Stepwise mutation of a minibinder against an Acinetobacter HeH/LEM domain protein

The target is a HeH/LEM domain protein from Acinetobacter.

Target sequence: MKIIYAKNGEKVEEGGRVHNPDYYDKPIKGAESVLIYGCYPKIVADYEALGVKPKTLKSSIKSLSVKLEVGITPELQKVIDDAKAECEKVVAENTQLKADLEASRAEFETRTKELGTQLEDVSQELVVVKGEHTAFLNDVEAMHARINELQPKTTEAKAKK

Starting binder: SNNLSPAEQEEKLRAILQKMRELERKARRVLKEGGDTEPLFEEAEKILEEIEALGMAALGNPEMIRRLLFAAPYLDQIIEIIIEAQ

Predicted complex (target, then binder):
């Protein structure tokens, strides 16, 4: 039975074959092969105590480089060293770019939430102002009606000017 | 041993790259739709073994070694997608 440990997965129920090492408790008996993505010395030691040597894979370029060292000329060693250094730089740049993107996304979400709050506040203020304006217009109409009610209706015959 | 011609080495590299592109498509599909990640992790391990085998067979070809050293980070990116998908 092959068991795989890889971070960022969901916690796997008993009987699953891909496990999140952050929830690691104890080795799974009956494992014939164990693959670990990352560095987890306790998991390695526990399986070694059961007689199973886990394979740990942290970096594919590092794994390839180790394999190549046994057959190498000095010229080829320089090619390998230069390529490793360049790849490490590109990986570091990619990691930084991912972090920058996440920070930018978080900032965008914050700004969007702030703008939403401002829009809600302005909309509420607009409702209040419209209500006050309507109340004012109703007051003016009521005053006009009262003025008209109080004016004498006695001079229609006096239209002579 | 180094019994592969440069043309045979190139053919093997093309096959490896094709397998990586297909694995990436599978990984992105599982990330979006869900699915079993165990076979994807196993396929990634096998691809790494193929890269290493070609590297050992191509020790006399520095350009092939350089190309394989650049292929490995691509495989690492695919593995990150598989990790995210589980």
């Amino acid at each position: 039975m092959k068991i795989i440990y890889a971070k960022n997965g969901e916690k796997v129920e008993e009987g699953g074959r891909v496990h999140n090492p952050d929830y690691y408790d104890k080795p799974i008996k009956g494992a014939e092969s164990v693959l670990i993505y990352g560095c987890y010395p306790k998991i390695v030691a526990d399986y070694e105590a059961l007689g199973v040597k886990p394979k740990t894979l942290k970096s594919s370029i590092k794994s390839l480089s180790v394999k190549l060292e046994v057959g190498i000329t000095p010229e080829l060693q320089k090619v390998i060293d230069d390529a490793k250094a360049e790849c490490e730089k590109v990986v570091a740049e990619n990691t930084q770019l991912k972090a920058d993107l996440e920070a930018s996304r978080a900032e965008f979400e914050t700004r969007t939430k702030e703008l939403g709050t401002q829009l809600e506040d302005v909309s509420q203020e607009l409702v209040v102002v419209k209500g006050e304006h309507t109340a004012f217009l109703n007051d003016v109409e009521a005053m006009h009606a009262r003025i008209n009610e109080l004016q004498p209706k006695t001079t229609e015959a006096k239209a002579k000017k | 041993s180094n019994n592969l011609s440069p043309a045979e080495q190139e053919e093997k590299l093309r096959a490896i790259l094709q397998k990586m592109r297909e694995l990436e498509r599978k990984a992105r599909r599982v990330l979006k739709e869900g699915g079993d990640t165990e076979p994807l992790f196993e396929e990634a391990e096998k691809i790494l073994e193929e890269i290493e085998a070609l590297g050992m067979a191509a020790l006399g070809n520095p350009e092939m070694i350089r190309r394989l050293l650049f292929a490995a980070p691509y495989l690492d990116q695919i593995i990150e997608i598989i990790i995210e998908a589980q």

Nothing here has been tested at the bench: every structure and every effect on binding is a computed prediction.

1. E49Q/F70G removes a charge from binder helix 2 and an aromatic ring from helix 3. The starting design cannot be placed reliably on the target, so neither old residue has known partners. The variant is predicted to lose affinity. It also lacks a dependable pose, leaving no contacts to explain the loss, and the starting design remains the incumbent.

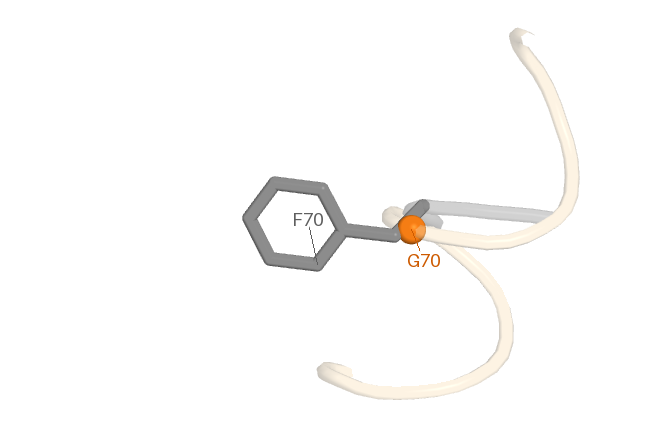
F70G, with no target residue near enough to draw; close-ups show old side chains in gray, new ones in orange and target residues in blue. In every panel, a dashed line is a polar contact in that particular model; only those that persist from model to model count as bonds in the text.

2. E52D/L68G shortens an acid in helix 2 and strips a side chain from helix 3, again at positions without assignable contacts. Under these mutations, the interface is expected to weaken. The pose stays uncertain, and both are discarded. Glycine may destabilize the helix, but this trial cannot establish that.

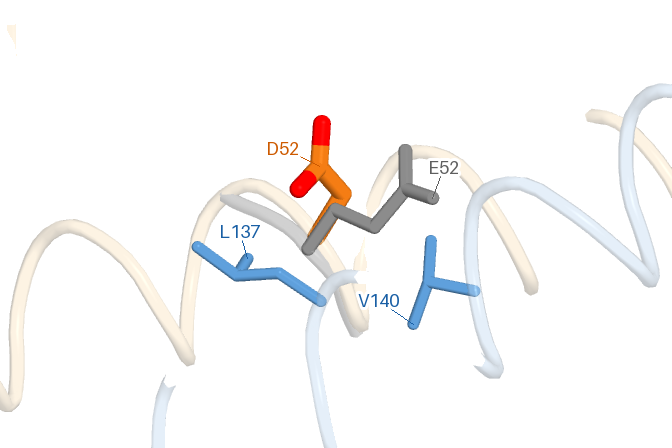
E52D, with target Leu137 and Val140.

3. I79K/I83W replaces two helix 3 isoleucines, neither with an established partner. The predicted verdict is a greatly improved binder, which becomes the incumbent. A definite pose emerges. Binder Lys79 hydrogen-bonds to the side chain and backbone of target Thr56, while binder Trp83 rests against target Glu13, Leu35, Lys55 and Leu57. A broad ring on the leucines, beside a donor reaching the target's strand, plausibly anchors the helix, although the two contributions cannot be separated.

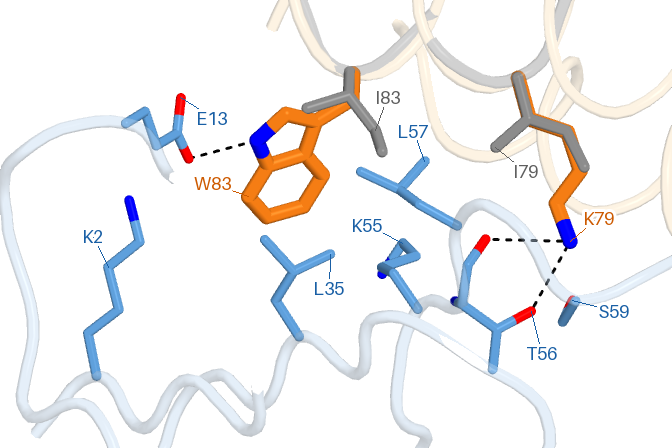
I79K/I83W, with target residues including Glu13, Leu35, Lys55, Thr56 and Leu57.

4. L48Q/K79E alters helix 2 Leu48, which lies against target Ser60, and reverses the charge of Lys79, the partner of target Thr56. A large loss in affinity is predicted, and the incumbent stands. The variant has no reliable pose. Glutamate cannot donate hydrogen bonds as lysine does, and glutamine makes a packing position polar; either could be responsible.

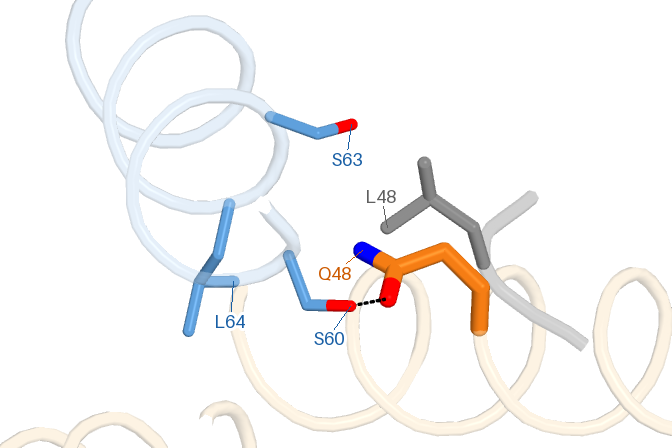
L48Q, with target Ser60, Ser63 and Leu64.

5. I65N/K79M changes helix 3 Ile65, which contacts target Leu68 and Leu76, together with the lysine bonded to target Thr56. The modelled interface becomes much weaker, so neither mutation is kept. The binder's placement is now uncertain. Asparagine is probably a poor neighbor for leucines, and methionine offers much of lysine's reach without its amino group.

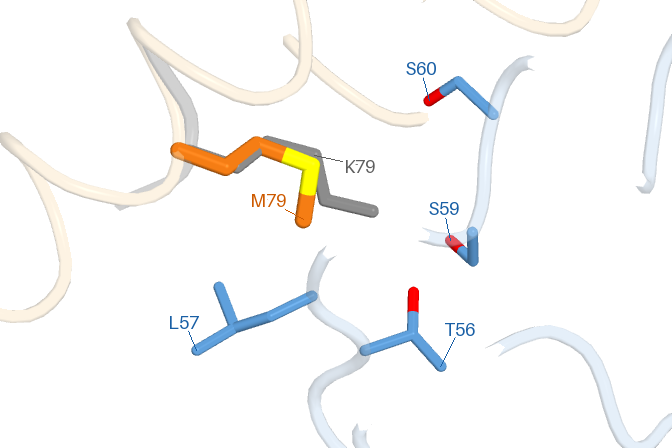
K79M, with target Thr56, Leu57, Ser59 and Ser60.

6. P62E/L69M replaces two helix 3 residues: Pro62 touches target Val79, and Leu69 sits among target Leu64, Ile80 and Ala83. The prediction is a severely impaired binder, and the incumbent is retained. No trustworthy pose remains. A charge beside valine is a likely liability, though the more flexible methionine may also fit less well.

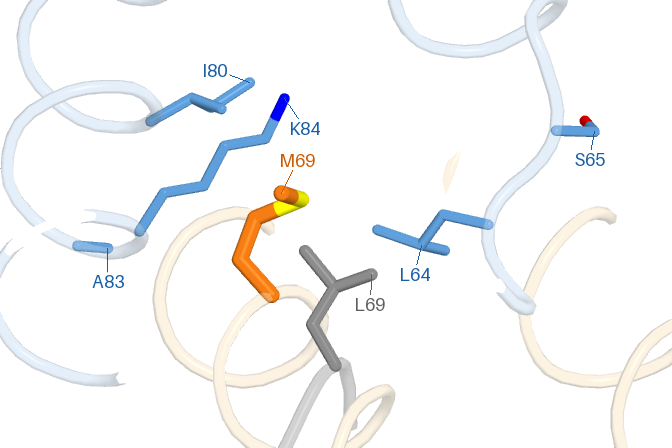
L69M, with target residues including Leu64, Ile80 and Ala83.

7. E45W/W83K exchanges helix 2 Glu45, salt-bridged to target Lys53, and Trp83, whose ring covers target Leu35 and Leu57. Predicted affinity falls sharply, and the pair is dropped. The model no longer settles on a pose. Tryptophan cannot form the salt bridge, and lysine trades a broad packing surface for a positive charge near target Lys55, so both may contribute.

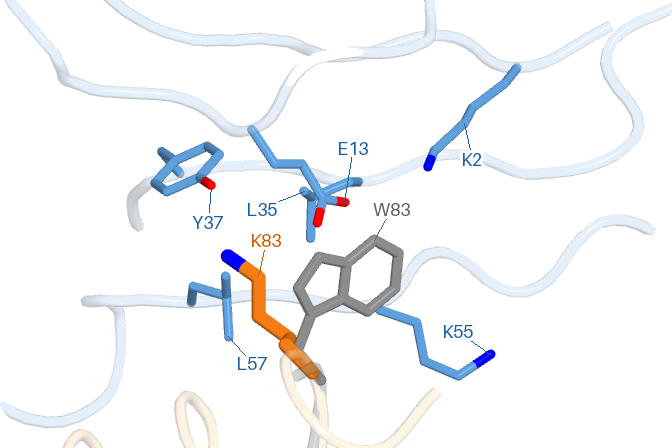
W83K, with target residues including Glu13, Leu35, Lys55 and Leu57.

8. E38D/P73I/K79W changes helix 2 Glu38, salt-bridged to target Lys55; helix 3 Pro73, which touches target Ile61 and Cys87; and Lys79, bonded to target Thr56. The interface is expected to be weaker, and the incumbent stays. Here the pose survives. Binder Asp38 makes no lasting contact, Ile73 keeps the proline's partners, and Trp79 leans on target Lys58 and hydrogen-bonds to target Ser60. Nearby contacts shift: binder Phe41 leaves target Lys55, and binder Glu45 switches from target Lys53 to Lys58. Loosening along the Lys55–Thr56 strand may explain the decline.

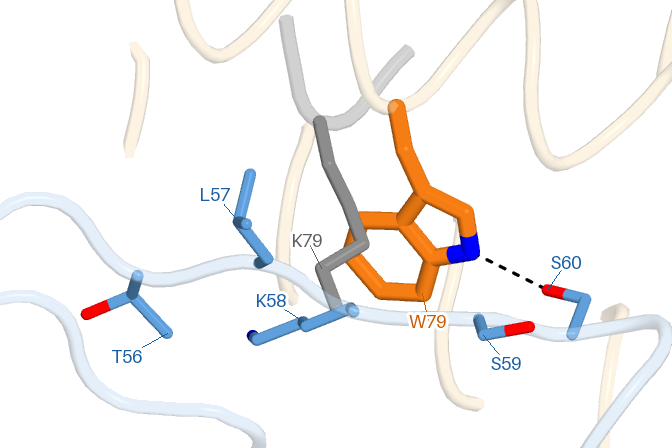
K79W, with target Thr56, Leu57, Lys58, Ser59 and Ser60.

9. I65L/L69F/K79E revisits binder Ile65, against target Leu68 and Leu76; Leu69, against target Leu64, Ile80 and Ala83; and Lys79, at target Thr56. The computed verdict is a greatly impaired binder, which is set aside. Its pose is unresolved. K79E is shared with trial 4, making it a suspect, but phenylalanine could also crowd position 69.

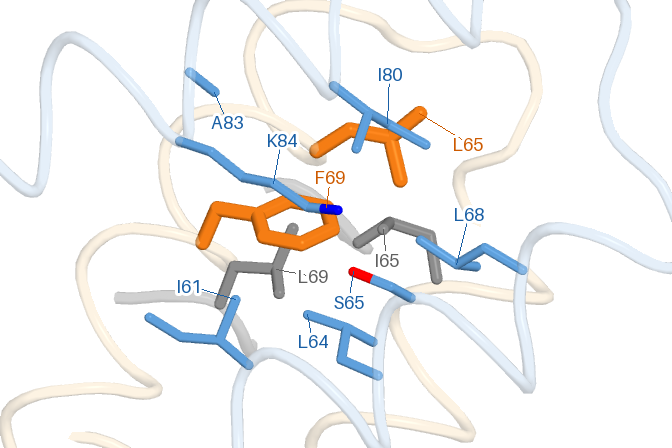
I65L/L69F, with target residues including Leu64, Leu68, Ile80 and Ala83.

10. D76E/W83E lengthens helix 3 Asp76, which hydrogen-bonds to the backbone of target Ser59 and Ser60 and to the Ser60 side chain. It also replaces the tryptophan on target Leu35 and Leu57. A steep loss in affinity is predicted, leaving the incumbent in place. No pose can be assigned with confidence. The extra methylene may misplace the carboxylate at 76, while neither charge tried at 83 can mimic an aromatic ring.

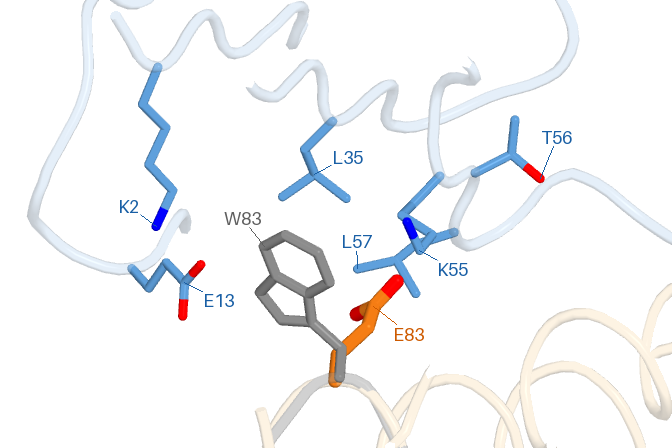
W83E, with target residues including Glu13, Leu35, Lys55 and Leu57.

11. F41W/P62F enlarges helix 2 Phe41, which rests on target Lys55, and Pro62, which touches target Val79. The interface is predicted to strengthen, and this variant becomes the incumbent. Binder Trp41 stays on Lys55, while Phe62 spreads across target Glu75, Leu76 and Val79. Binder Met56 also gains target Val70, and Lys79 adds a hydrogen bond to target Ser59. Wider nonpolar coverage is a plausible cause, consistent with the poor showing of the Glu62 variant, but neither mutation is tested alone.

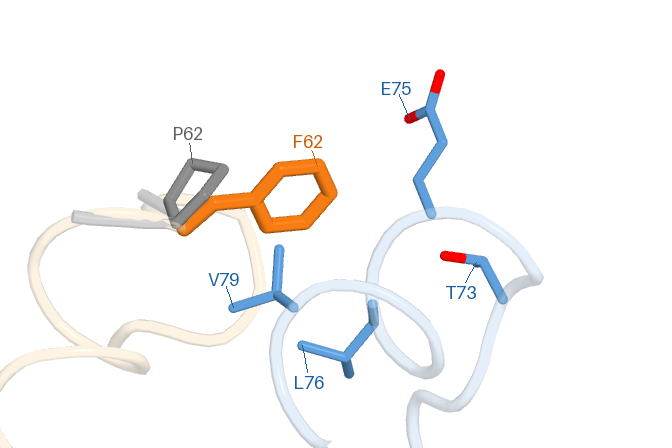
P62F, with target Thr73, Glu75, Leu76 and Val79.

12. G55A/L69I/P73F changes helix 2 Gly55, which grazes target Leu68; Leu69, on target Leu64, Ile80 and Ala83; and Pro73, on target Ile61 and Cys87. The prediction is an improved binder, and all three mutations are carried forward. Binder Ala55 brushes target Leu64 and Leu68, and Ile69 keeps Ile80 and Ala83 but leaves Leu64. Phe73 retains the proline's partners and extends to target Val90 and Val91, which Ile73 did not reach in trial 8. Binder Asp76 adds a hydrogen bond to the target Ile61 backbone. The ring's reach may help, as may replacing glycine and proline within helices.

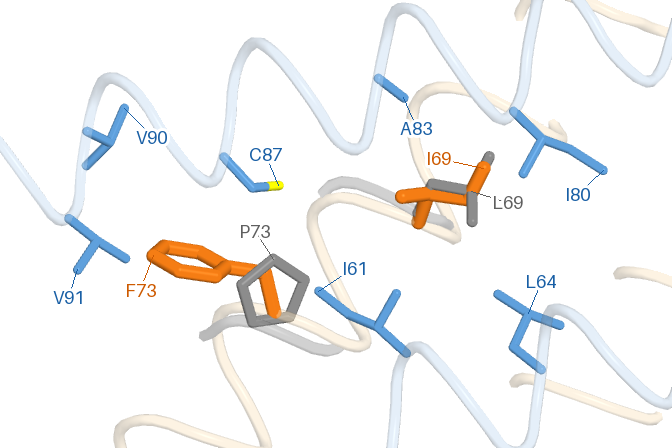
L69I/P73F, with target residues including Ile61, Ile80, Ala83, Cys87, Val90 and Val91.

13. P6E/R21Q alters two helix 1 residues, neither in sustained contact with the target. Essentially no change in affinity is predicted, and the incumbent is kept. The new residues likewise stay clear of the target, which probably explains the indifference.

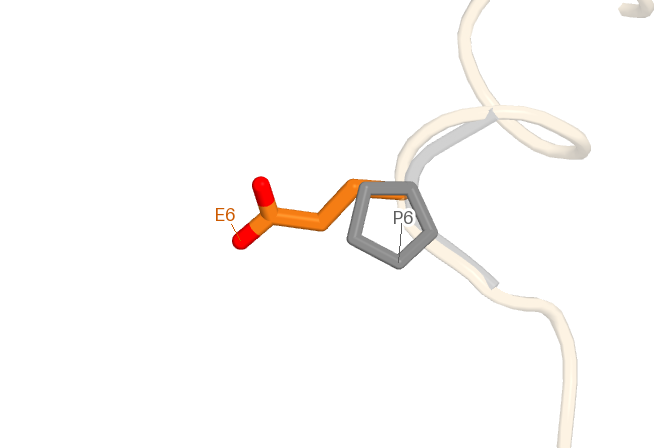
P6E, with no target residue near enough to draw.

14. M56K/A72E/D76E changes helix 2 Met56, against target Lys67 and Val70; helix 3 Ala72, against target Ser60 and Ile61; and Asp76, bonded to the target backbone from Ser59 to Ile61. The modelled interface becomes far weaker, and the mutations are rejected. The pose turns unreliable, as it did with D76E in trial 10. Still, Lys56 could repel target Lys67, and Glu72 may not fit where alanine did.

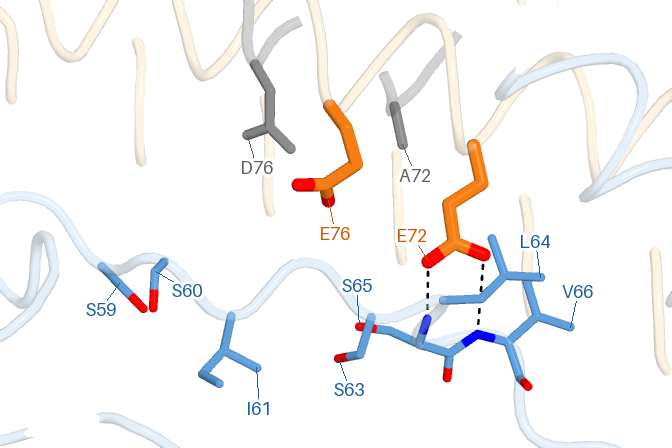
A72E/D76E, with target residues including Ser59, Ser60, Ile61 and Leu64.

15. E45D/L48F shortens the binder acid paired with target Lys53 and enlarges the leucine on target Ser60. The predicted verdict is a severely impaired binder, so the incumbent holds. Asp45 loses the salt bridge, while Phe48 contacts target Ser60, Ser63 and Leu64. Binder Glu52 gains a salt bridge to target Lys67 but gives up target Ser63 and Leu64, and binder Met56 leaves target Val70. The aspartate seems too short, and the ring may displace its neighbors.

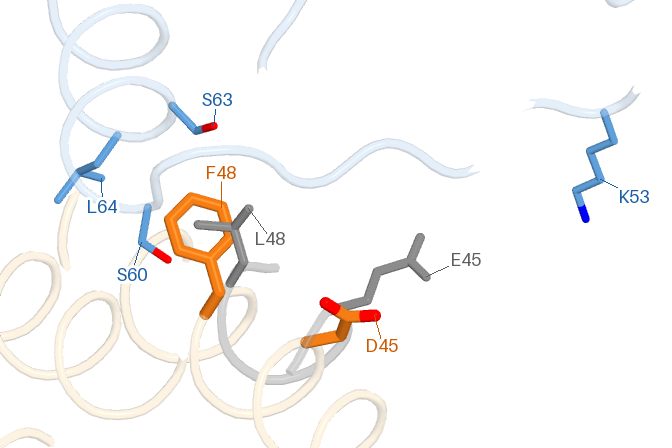
E45D/L48F, with target Lys53, Ser60, Ser63 and Leu64.

The best design overall comes from trial 12 and carries F41W/G55A/P62F/L69I/P73F/I79K/I83W. It has a confidently modelled interface and is predicted to bind far better than the start.

Final binder: SNNLSPAEQEEKLRAILQKMRELERKARRVLKEGGDTEPLWEEAEKILEEIEALAMAALGNFEMIRRLIFAAFYLDQIKEIIWEAQ

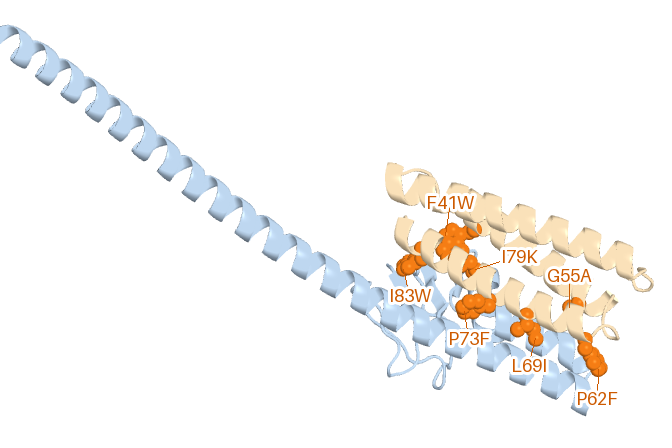
The whole final complex, with the target in pale blue, the binder in pale orange and side chains that differ from the start as orange spheres.

Because the mutations came in groups, preferences at single positions are inferences. Along binder helix 3, the predictions favor aromatic rings at 62, over target Leu76 and Val79; at 73, reaching target Val90 and Val91; and at 83, on target Leu35 and Leu57, with Glu14 alongside in the final model. Between them, branched aliphatic residues at 65 and 69, Phe70 and a small Ala72 meet the target's helices. The favored polar anchors are a short aspartate at 76, for the target backbone from Ser59 to Ile61, and lysine at 79, for target Thr56 and Ser59.

On helix 2, the predictions favor glutamates at 38 and 45, long enough to reach target Lys55 and Lys53, and an aromatic residue at 41 against Lys55. Leu48, Glu52 and Met56 follow the target helix from Ser60 to Val70. The predictions weigh against charged or polar replacements at nonpolar contacts, changing the length of the interface acids, adding bulk at 48 and giving up Lys79.